# Reshaping a minibinder against the pyocin activator protein PrtN

The binder covered a largely nonpolar patch on PrtN from Rhodobacterales, where leucine, tryptophan and proline side chains lay among exposed backbone and a few polar groups.

Target sequence: MDTLWMLTGRYQGLPLIPVERVVEDFFPHLNRTNFLRKVADGHIALPLVNVEASQKSAKAIHLTDLASYLDARHAAALREREHFHS

Starting binder, 93 residues: DDLRDAAREFVRLLKSGADEAALQAALSRVLEHLARSILSEGAARRFLSSRRSRRWIEELVKILIHLRDRVSDEAFTRFIRRAARVHVRRYAQ

Co-folded model of the target and the binder:
Amino acid sequence: MDTLWMLTGRYQGLPLIPVERVVEDFFPHLNRTNFLRKVADGHIALPLVNVEASQKSAKAIHLTDLASYLDARHAAALREREHFHS
Amino acid sequence: DDLRDAAREFVRLLKSGADEAALQAALSRVLEHLARSILSEGAARRFLSSRRSRRWIEELVKILIHLRDRVSDEAFTRFIRRAARVHVRRYAQ
């Protein structure tokens, strides 16, 4: 299953996903503040989108960036498993 | 029905490699058919010209171009009809 197509269906055609939804769906161990800090620090490699031109606007993540991030994390997990299971 | 036919026309254009402007116009027609079936003329006009509808059209077209060779026509058609209904329900107030 293509990750982008799966996410496109999950979010019912919404191309910019509110950070609150992304944290709830994919980072349930983090709250919004900790998630945003990890993004700002580069620990989570996801670009943030301001929905409006204001710095205080609601923040979102573009669906294609989320799909790429999840694919990268999956690939990294597969490499980690191979190291431990020879 | 008019909504399904508009969605199928969008998919035909997508698969034939139409440019973004043509795809945006076709997706706008999908929203127009739906909005005119549910909303008053004034509400439909405001919804269709809204910044949220324009942004939805622009961004969804970009995503679907990435997917055009990986999804069947029937799956695209069903998705576009549902996505349009969700967008109208969420923002047509």

The binder's fourth helix laid Ile63 against target Leu4, Pro15, His62 and Leu63, and Leu67 against target Leu4 and Trp5. The following loop and fifth helix gathered Val71, Phe76 and Phe79 around the same tryptophan.

All structures and outcomes here were computed predictions, untested by experiment. Each variant was made from the current lead, the best design up to that point, and compared with it.

## 1. L60M+L67I

The L60M+L67I variant lost much predicted binding strength against the starting design. Binder Leu60 had grazed target Gly13 and Pro15, while Leu67 had rested on target Leu4 and Trp5. The variant could not be placed reliably, so contacts could not explain the loss, and both leucines stayed.

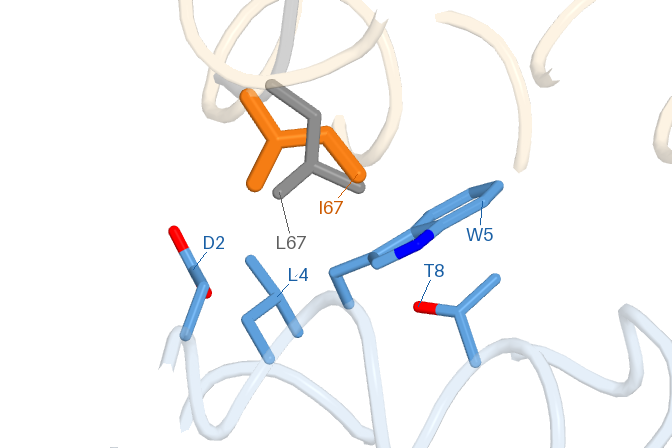
L67I near target Asp2, Leu4, Trp5 and Thr8, with the old side chain gray, the new one orange and target residues blue. Throughout, dashed lines are the polar contacts of just the one model drawn; the text goes by what most predictions agree on, which may be fewer bonds.

## 2. R55W+H66K

Following R55W+H66K, predicted binding was enhanced. On helix 4, Arg55 had touched target Leu16 and hydrogen-bonded to the Val51 backbone; tryptophan gave up that bond but covered both Pro15 and Leu16. Binder Lys66 lay against target Leu4 and Thr64, which histidine had only brushed. Binder Trp56 also gained contact with target Pro15, and Phe79 with target Gln12.

Broader packing plausibly explained the gain, though neither substitution was tested alone. Both entered the current lead.

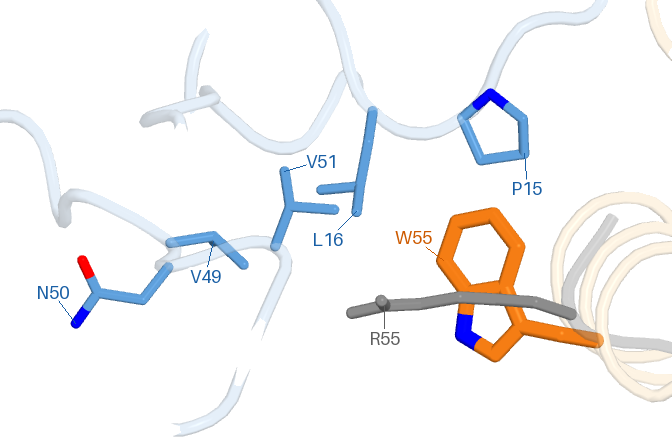
R55W beside target Pro15, Leu16, Val49, Asn50 and Val51.

## 3. R70K+A92M

R70K+A92M was an affinity-enhancing change in the model. In the binder's loop, Lys70 kept arginine's salt bridge to target Asp2, while position 92 on helix 5 made no lasting contact before or after. Binder Arg90 newly leaned on target Leu14, but the substituted residues' own contacts did not explain the gain. Both substitutions were carried forward.

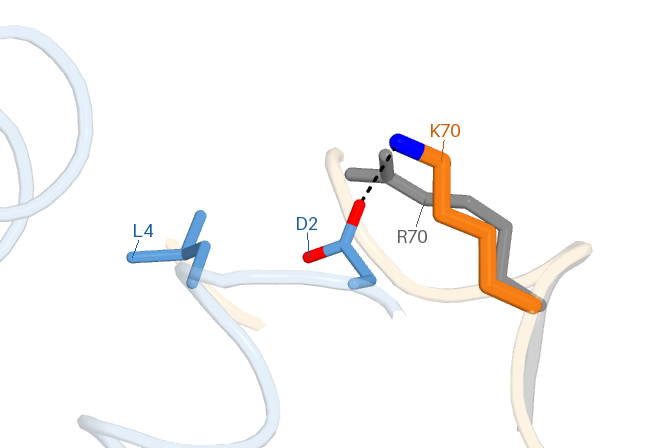
R70K beside target Asp2 and Leu4.

## 4. V86A

Following V86A, the target was predicted to be bound better than by the current lead. Valine and alanine both met target Gln12 from helix 5. Alanine is smaller and favors helices more than branched valine does, so it may have eased the fit or steadied the helix. Ala86 joined the current lead.

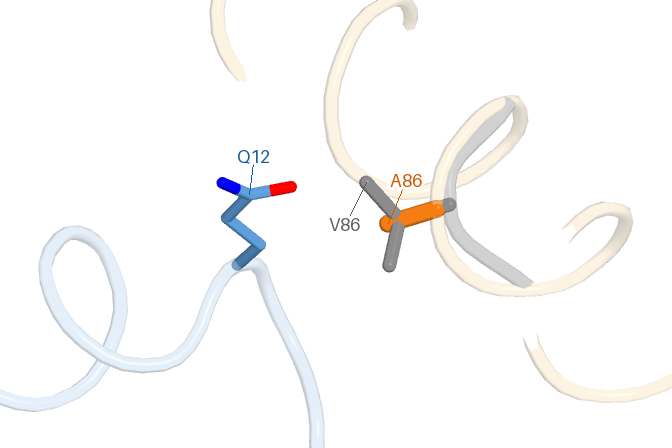
V86A beside target Gln12.

## 5. S72P+F79L

S72P+F79L made for an essentially unchanged binder in the prediction. Loop position 72 stayed off the interface. On helix 5, Phe79 had spanned target Trp5, Thr8, Gly9, Gln12 and Gly13, whereas leucine reached only Trp5 and Thr8, suggesting that this smaller hydrophobic footprint could suffice. Neither substitution was kept.

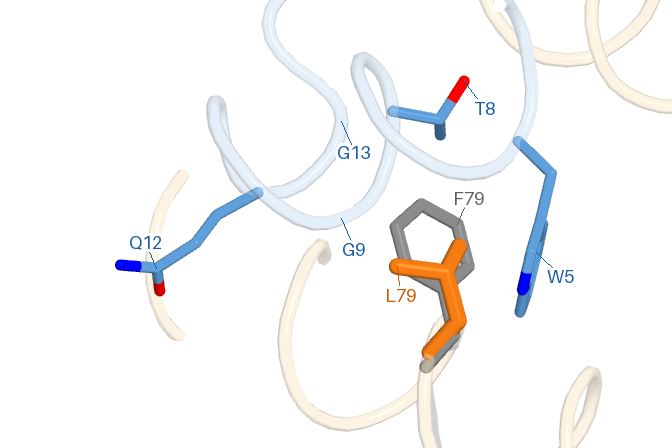
F79L with target Trp5, Thr8, Gly9, Gln12 and Gly13.

## 6. E58R

The E58R variant roughly kept the predicted binding strength of the current lead. Neither side chain engaged the target from this helix 4 position, which probably explained why even a charge reversal mattered little. Glu58 stayed.

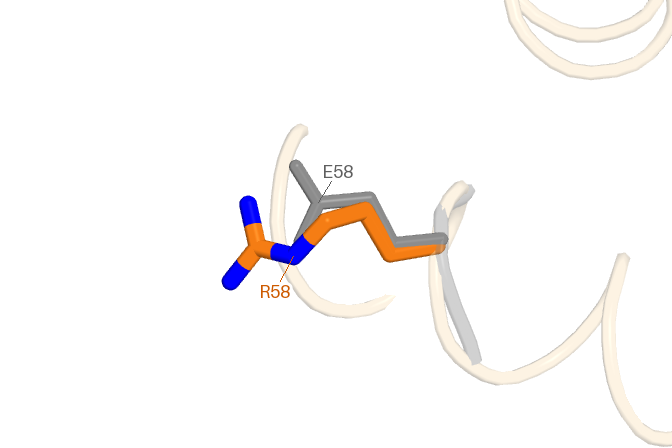
E58R, with no target residue close enough to draw.

## 7. S53T

Following S53T, computed binding was about the same. Threonine added a methyl group at a helix 4 site where neither residue made sustained contact with the target, and it was not adopted.

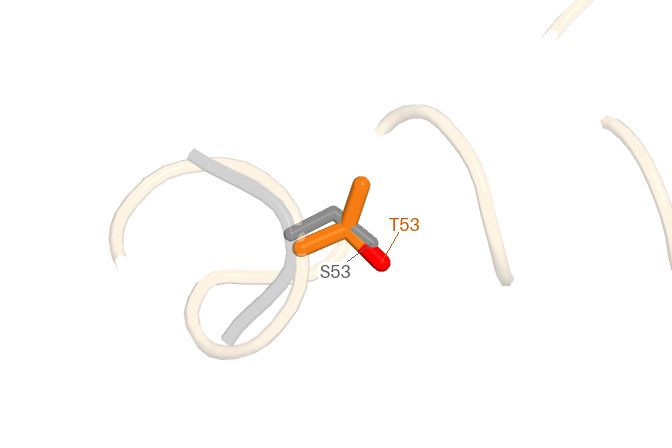
S53T, with no target residue within drawing range.

## 8. A83E

A83E was predicted to be a strongly affinity-reducing change. Ala83 on helix 5 had lightly touched target Gln12 and Gly13, and with glutamate no dependable arrangement of the complex emerged. A longer, charged side chain probably lacked room or access to water so near the target's loop. Ala83 stayed.

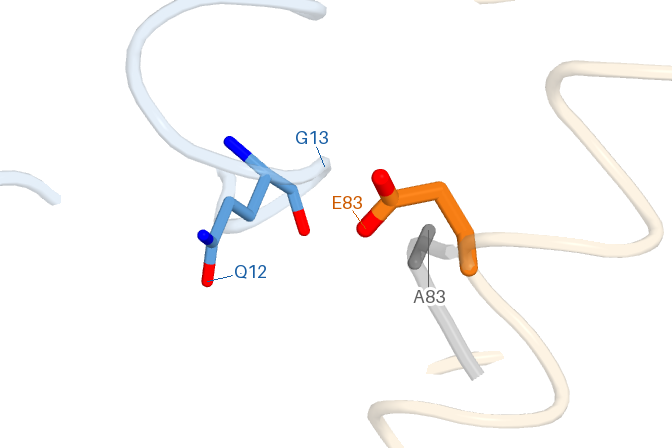
A83E beside target Gln12 and Gly13.

## 9. A75L+R82L

Following A75L+R82L, the target was expected to be bound less well than by the current lead. Before and after, these helix 5 positions only skimmed target Trp5 and Gln12, respectively. Binder Ala83 gained contact with target Gln12, but Phe76 lost its hold on target Trp5. Disturbed packing around that tryptophan may have been the cost, and the pair was dropped.

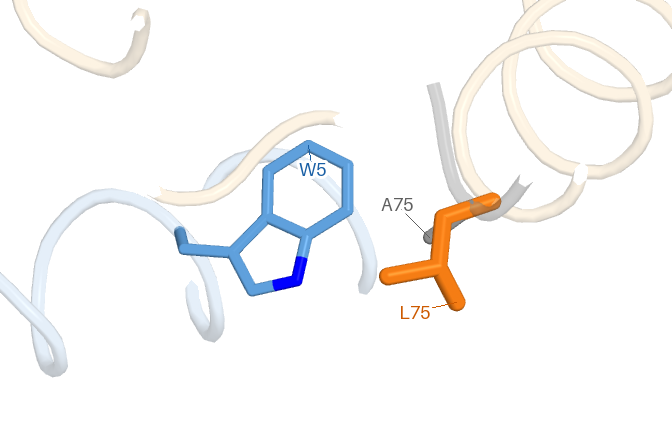
A75L beside target Trp5.

## 10. T77V

T77V made for a binder of similar predicted affinity. Exchanging a hydroxyl for a methyl group preserved the side chain's shape at a helix 5 position that never settled against the target. Thr77 was retained.

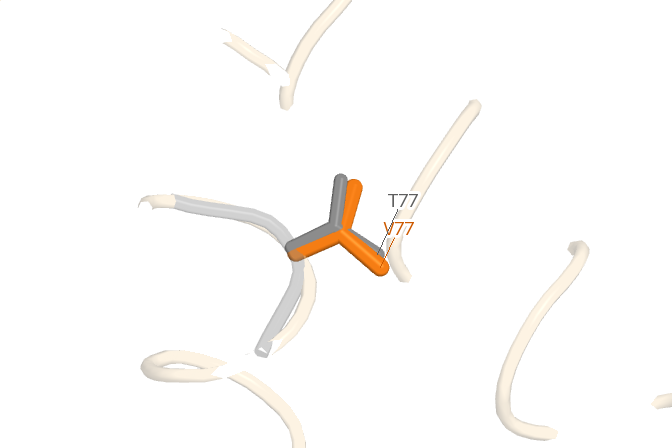
T77V, with no target residue near enough to show.

## 11. K66Y+A83L

The modelled interaction of the K66Y+A83L variant was far weaker than the current lead's. Binder Tyr66 kept lysine's contact with target Leu4 but lost Thr64, while Leu83 pressed on target Gln12 and Gly13, which alanine had only grazed. Although binder Arg90 gained a hydrogen bond to the target's Gln12 backbone, Ile63 lost target Pro15 and Leu63, and Phe79 lost target Gly13.

Taken with A83E, this suggested that bulk at position 83 wedged the surfaces apart, though tyrosine may have contributed. Neither was kept.

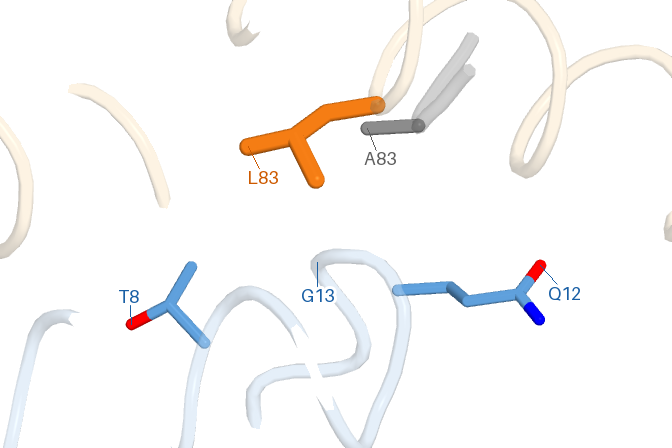
A83L with target Thr8, Gln12 and Gly13.

## 12. W55R+F79L

Following W55R+F79L, predicted binding was essentially unaltered. The restored Arg55 kept target Leu16 and traded contact with Pro15 for the hydrogen bond to the Val51 backbone. Binder Leu79 again reached only target Trp5 and Thr8, and Ile63 regained target His62. Tryptophan at position 55 thus seemed dispensable, at least in this combination. The current lead stood.

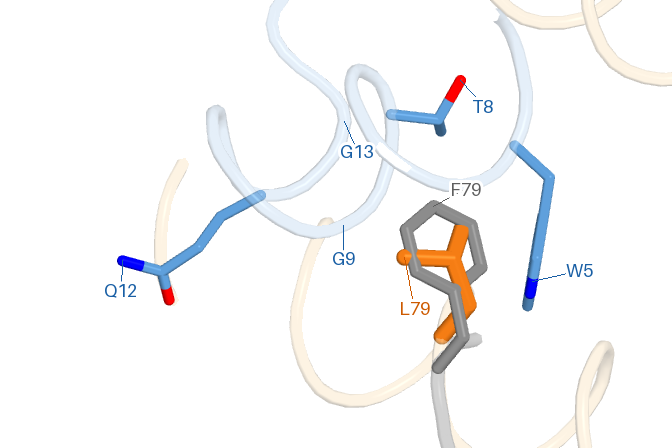
F79L among target Trp5, Thr8, Gly9, Gln12 and Gly13.

## 13. L60V+I63V

L60V+I63V was an affinity-reducing change in the model. Binder position 60 remained a marginal contact, but where Ile63 had bridged target Leu4, Pro15 and Leu63, the shorter valine reached only Leu4. An underfilled hydrophobic patch was a likely cause, although two valines could also have weakened helix 4. Both were discarded.

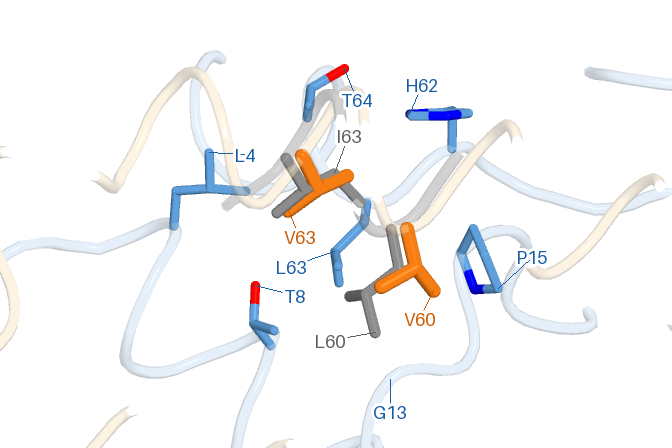
L60V+I63V with target Leu4, Thr8, Gly13, Pro15, His62, Leu63 and Thr64.

## 14. K66L+L67H

Following K66L+L67H, the target was predicted to be bound far less well. Binder Leu66 lost target Thr64 and scarcely reached Leu4. His67 kept leucine's contacts with target Leu4 and Trp5 and added a hydrogen bond to Asp2.

Packing shifted around them: binder Ile63 exchanged target Pro15 and Leu63 for Thr8, and binder Leu64 met target Trp5 as Phe76 left it. The new bond apparently could not offset this rearrangement or a polar ring in nonpolar surroundings. The variant was set aside.

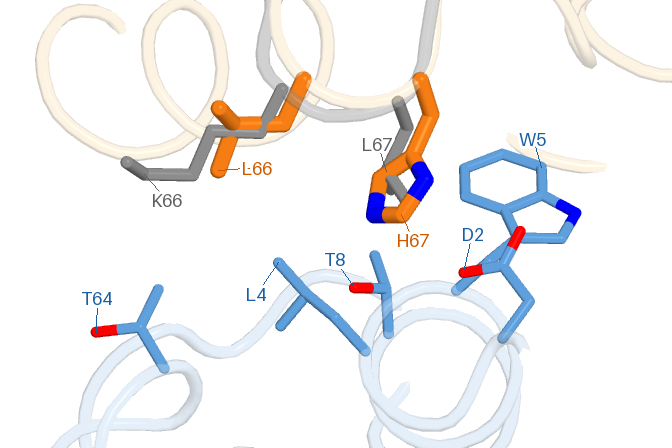
K66L+L67H with target Asp2, Leu4, Trp5, Thr8 and Thr64.

## 15. I80V

I80V made for a practically unchanged binder in the model. Neither residue held a persistent target contact from helix 5, in contrast to position 63, where the same shortening had removed packing. Ile80 stayed.

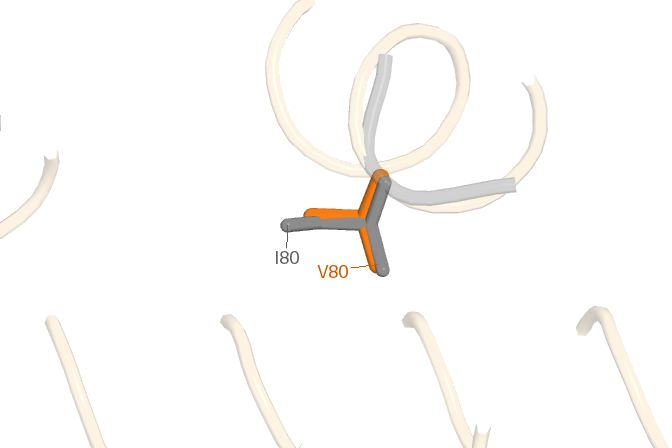
I80V, with no target residue close enough to appear.

## 16. I63M+L67V

The I63M+L67V variant lost a great deal of predicted binding strength. Binder Met63 kept target Pro15 and Leu63 but exchanged Leu4 for Thr64, while Val67 still met target Leu4 and Trp5. These modest changes did not fully explain so large a loss; side-chain shape probably mattered as well as hydrophobicity. The pair was rejected.

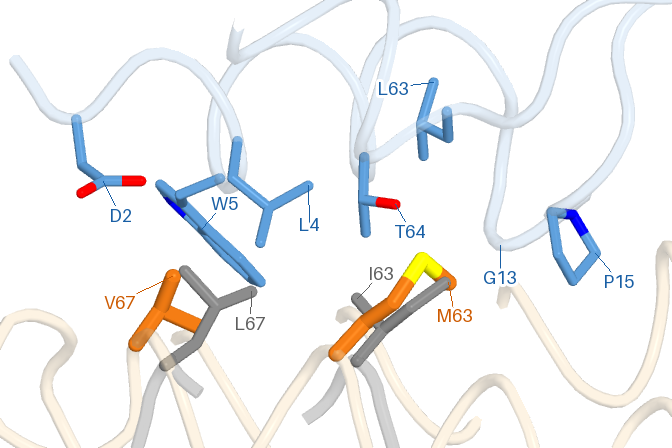
I63M+L67V with target Asp2, Leu4, Trp5, Gly13, Pro15, Leu63 and Thr64.

## 17. K66S+K70H

Following K66S+K70H, computed binding was reduced. Short Ser66 only brushed target Met1 and Leu4, and His70 rested on target Met1 without lysine's salt bridge to Asp2. Binder Ile63 also lost target Leu63. Lost packing and lost charge pairing could each have contributed, and both lysines stayed.

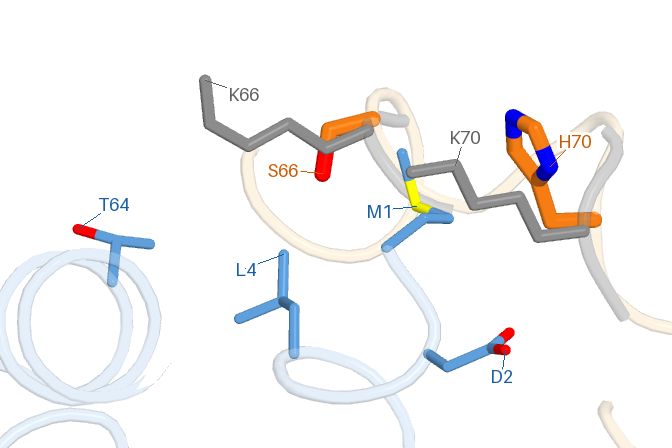
K66S+K70H with target Met1, Asp2, Leu4 and Thr64.

## 18. K66N+K70E

K66N+K70E was predicted to be an affinity-reducing change. Binder Asn66 retained only a faint touch on target Leu4. Glu70 contacted target Asp2 and Trp5, replacing the salt bridge with neighboring negative charges that probably repelled.

Binder Ile63 and Ala83 gained target His62 and Gln12, respectively, but Glu59 lost its hydrogen bond to target His62, and Phe76 left target Trp5. Neither substitution was adopted.

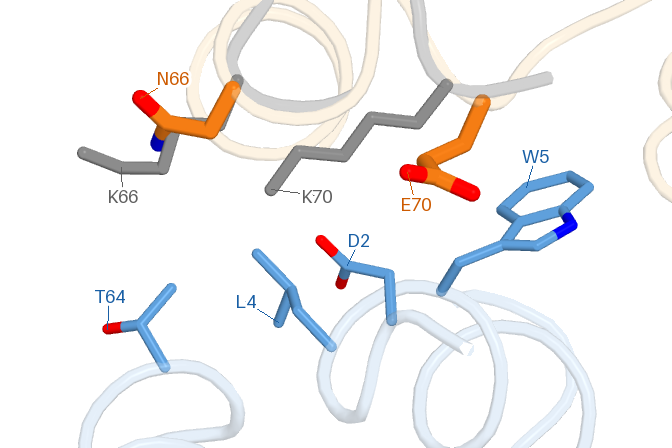
K66N+K70E with target Asp2, Leu4, Trp5 and Thr64.

## 19. R51P+W55R

Following R51P+W55R, the target was expected to be bound more weakly. Binder position 51 remained off the interface, yet Arg55 now found no stable partner where tryptophan had covered target Pro15 and Leu16. Binder Glu59 lost its hydrogen bond, Lys70 its salt bridge, and Val71 its contact with target Trp5.

Since Arg55 had been tolerated in variant 12, distortion of helix 4 by proline was the likelier cause. The current lead was retained.

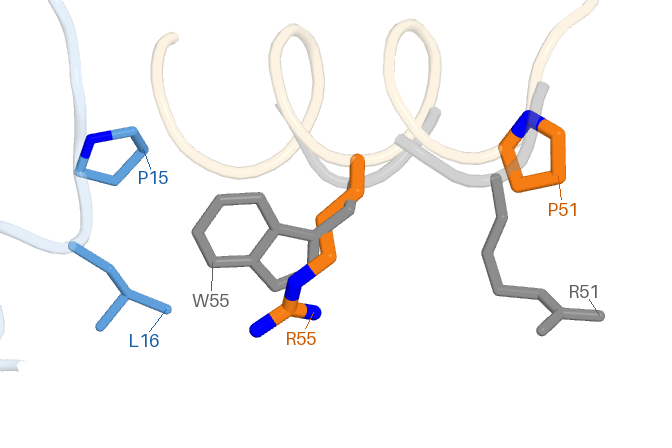
R51P+W55R with target Pro15 and Leu16.

## The final design

The best design was variant 4, which carried R55W+H66K+R70K+V86A+A92M and was predicted to bind far better than the starting design.

Final sequence: DDLRDAAREFVRLLKSGADEAALQAALSRVLEHLARSILSEGAARRFLSSRRSRWWIEELVKILIKLRDKVSDEAFTRFIRRAARAHVRRYMQ

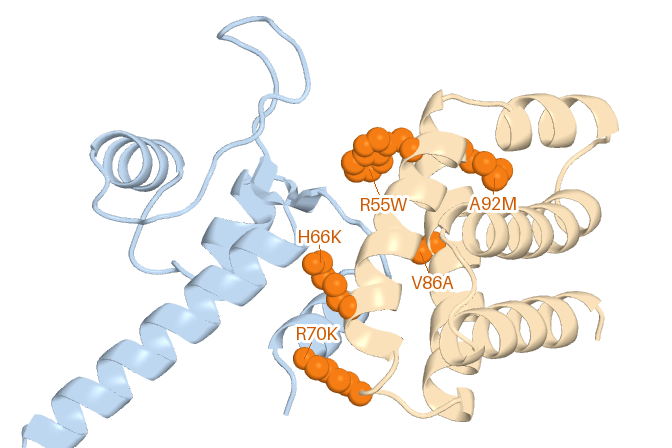
The final complex, with the target pale blue, the binder pale orange and side chains that differ from the start as orange spheres.

## What this target wanted from a binder

The predictions favored a closely fitted hydrophobic center, with binder Ile63 against target Leu4, Pro15 and Leu63, and binder Leu67, Val71, Phe76 and Phe79 around target Trp5. Leucine also appeared adequate at binder position 79, as did either tryptophan or arginine at 55.

Around that center, they favored a long Lys66 along target Leu4 and Thr64, a positive charge at position 70 facing target Asp2, and small alanines at 83 and 86 beside target Gln12. The final design also preserved hydrogen bonds from Trp56 to the target's Gly13 backbone and from Glu59 to target His62.

The predictions argued most directly against glutamate at binder position 83. Paired substitutions also cautioned against bulk there, reshaping positions 60, 63 or 67, replacing the lysines at 66 and 70, placing leucines at 75 and 82, and putting proline in helix 4. Single substitutions away from the interface offered no predicted gain.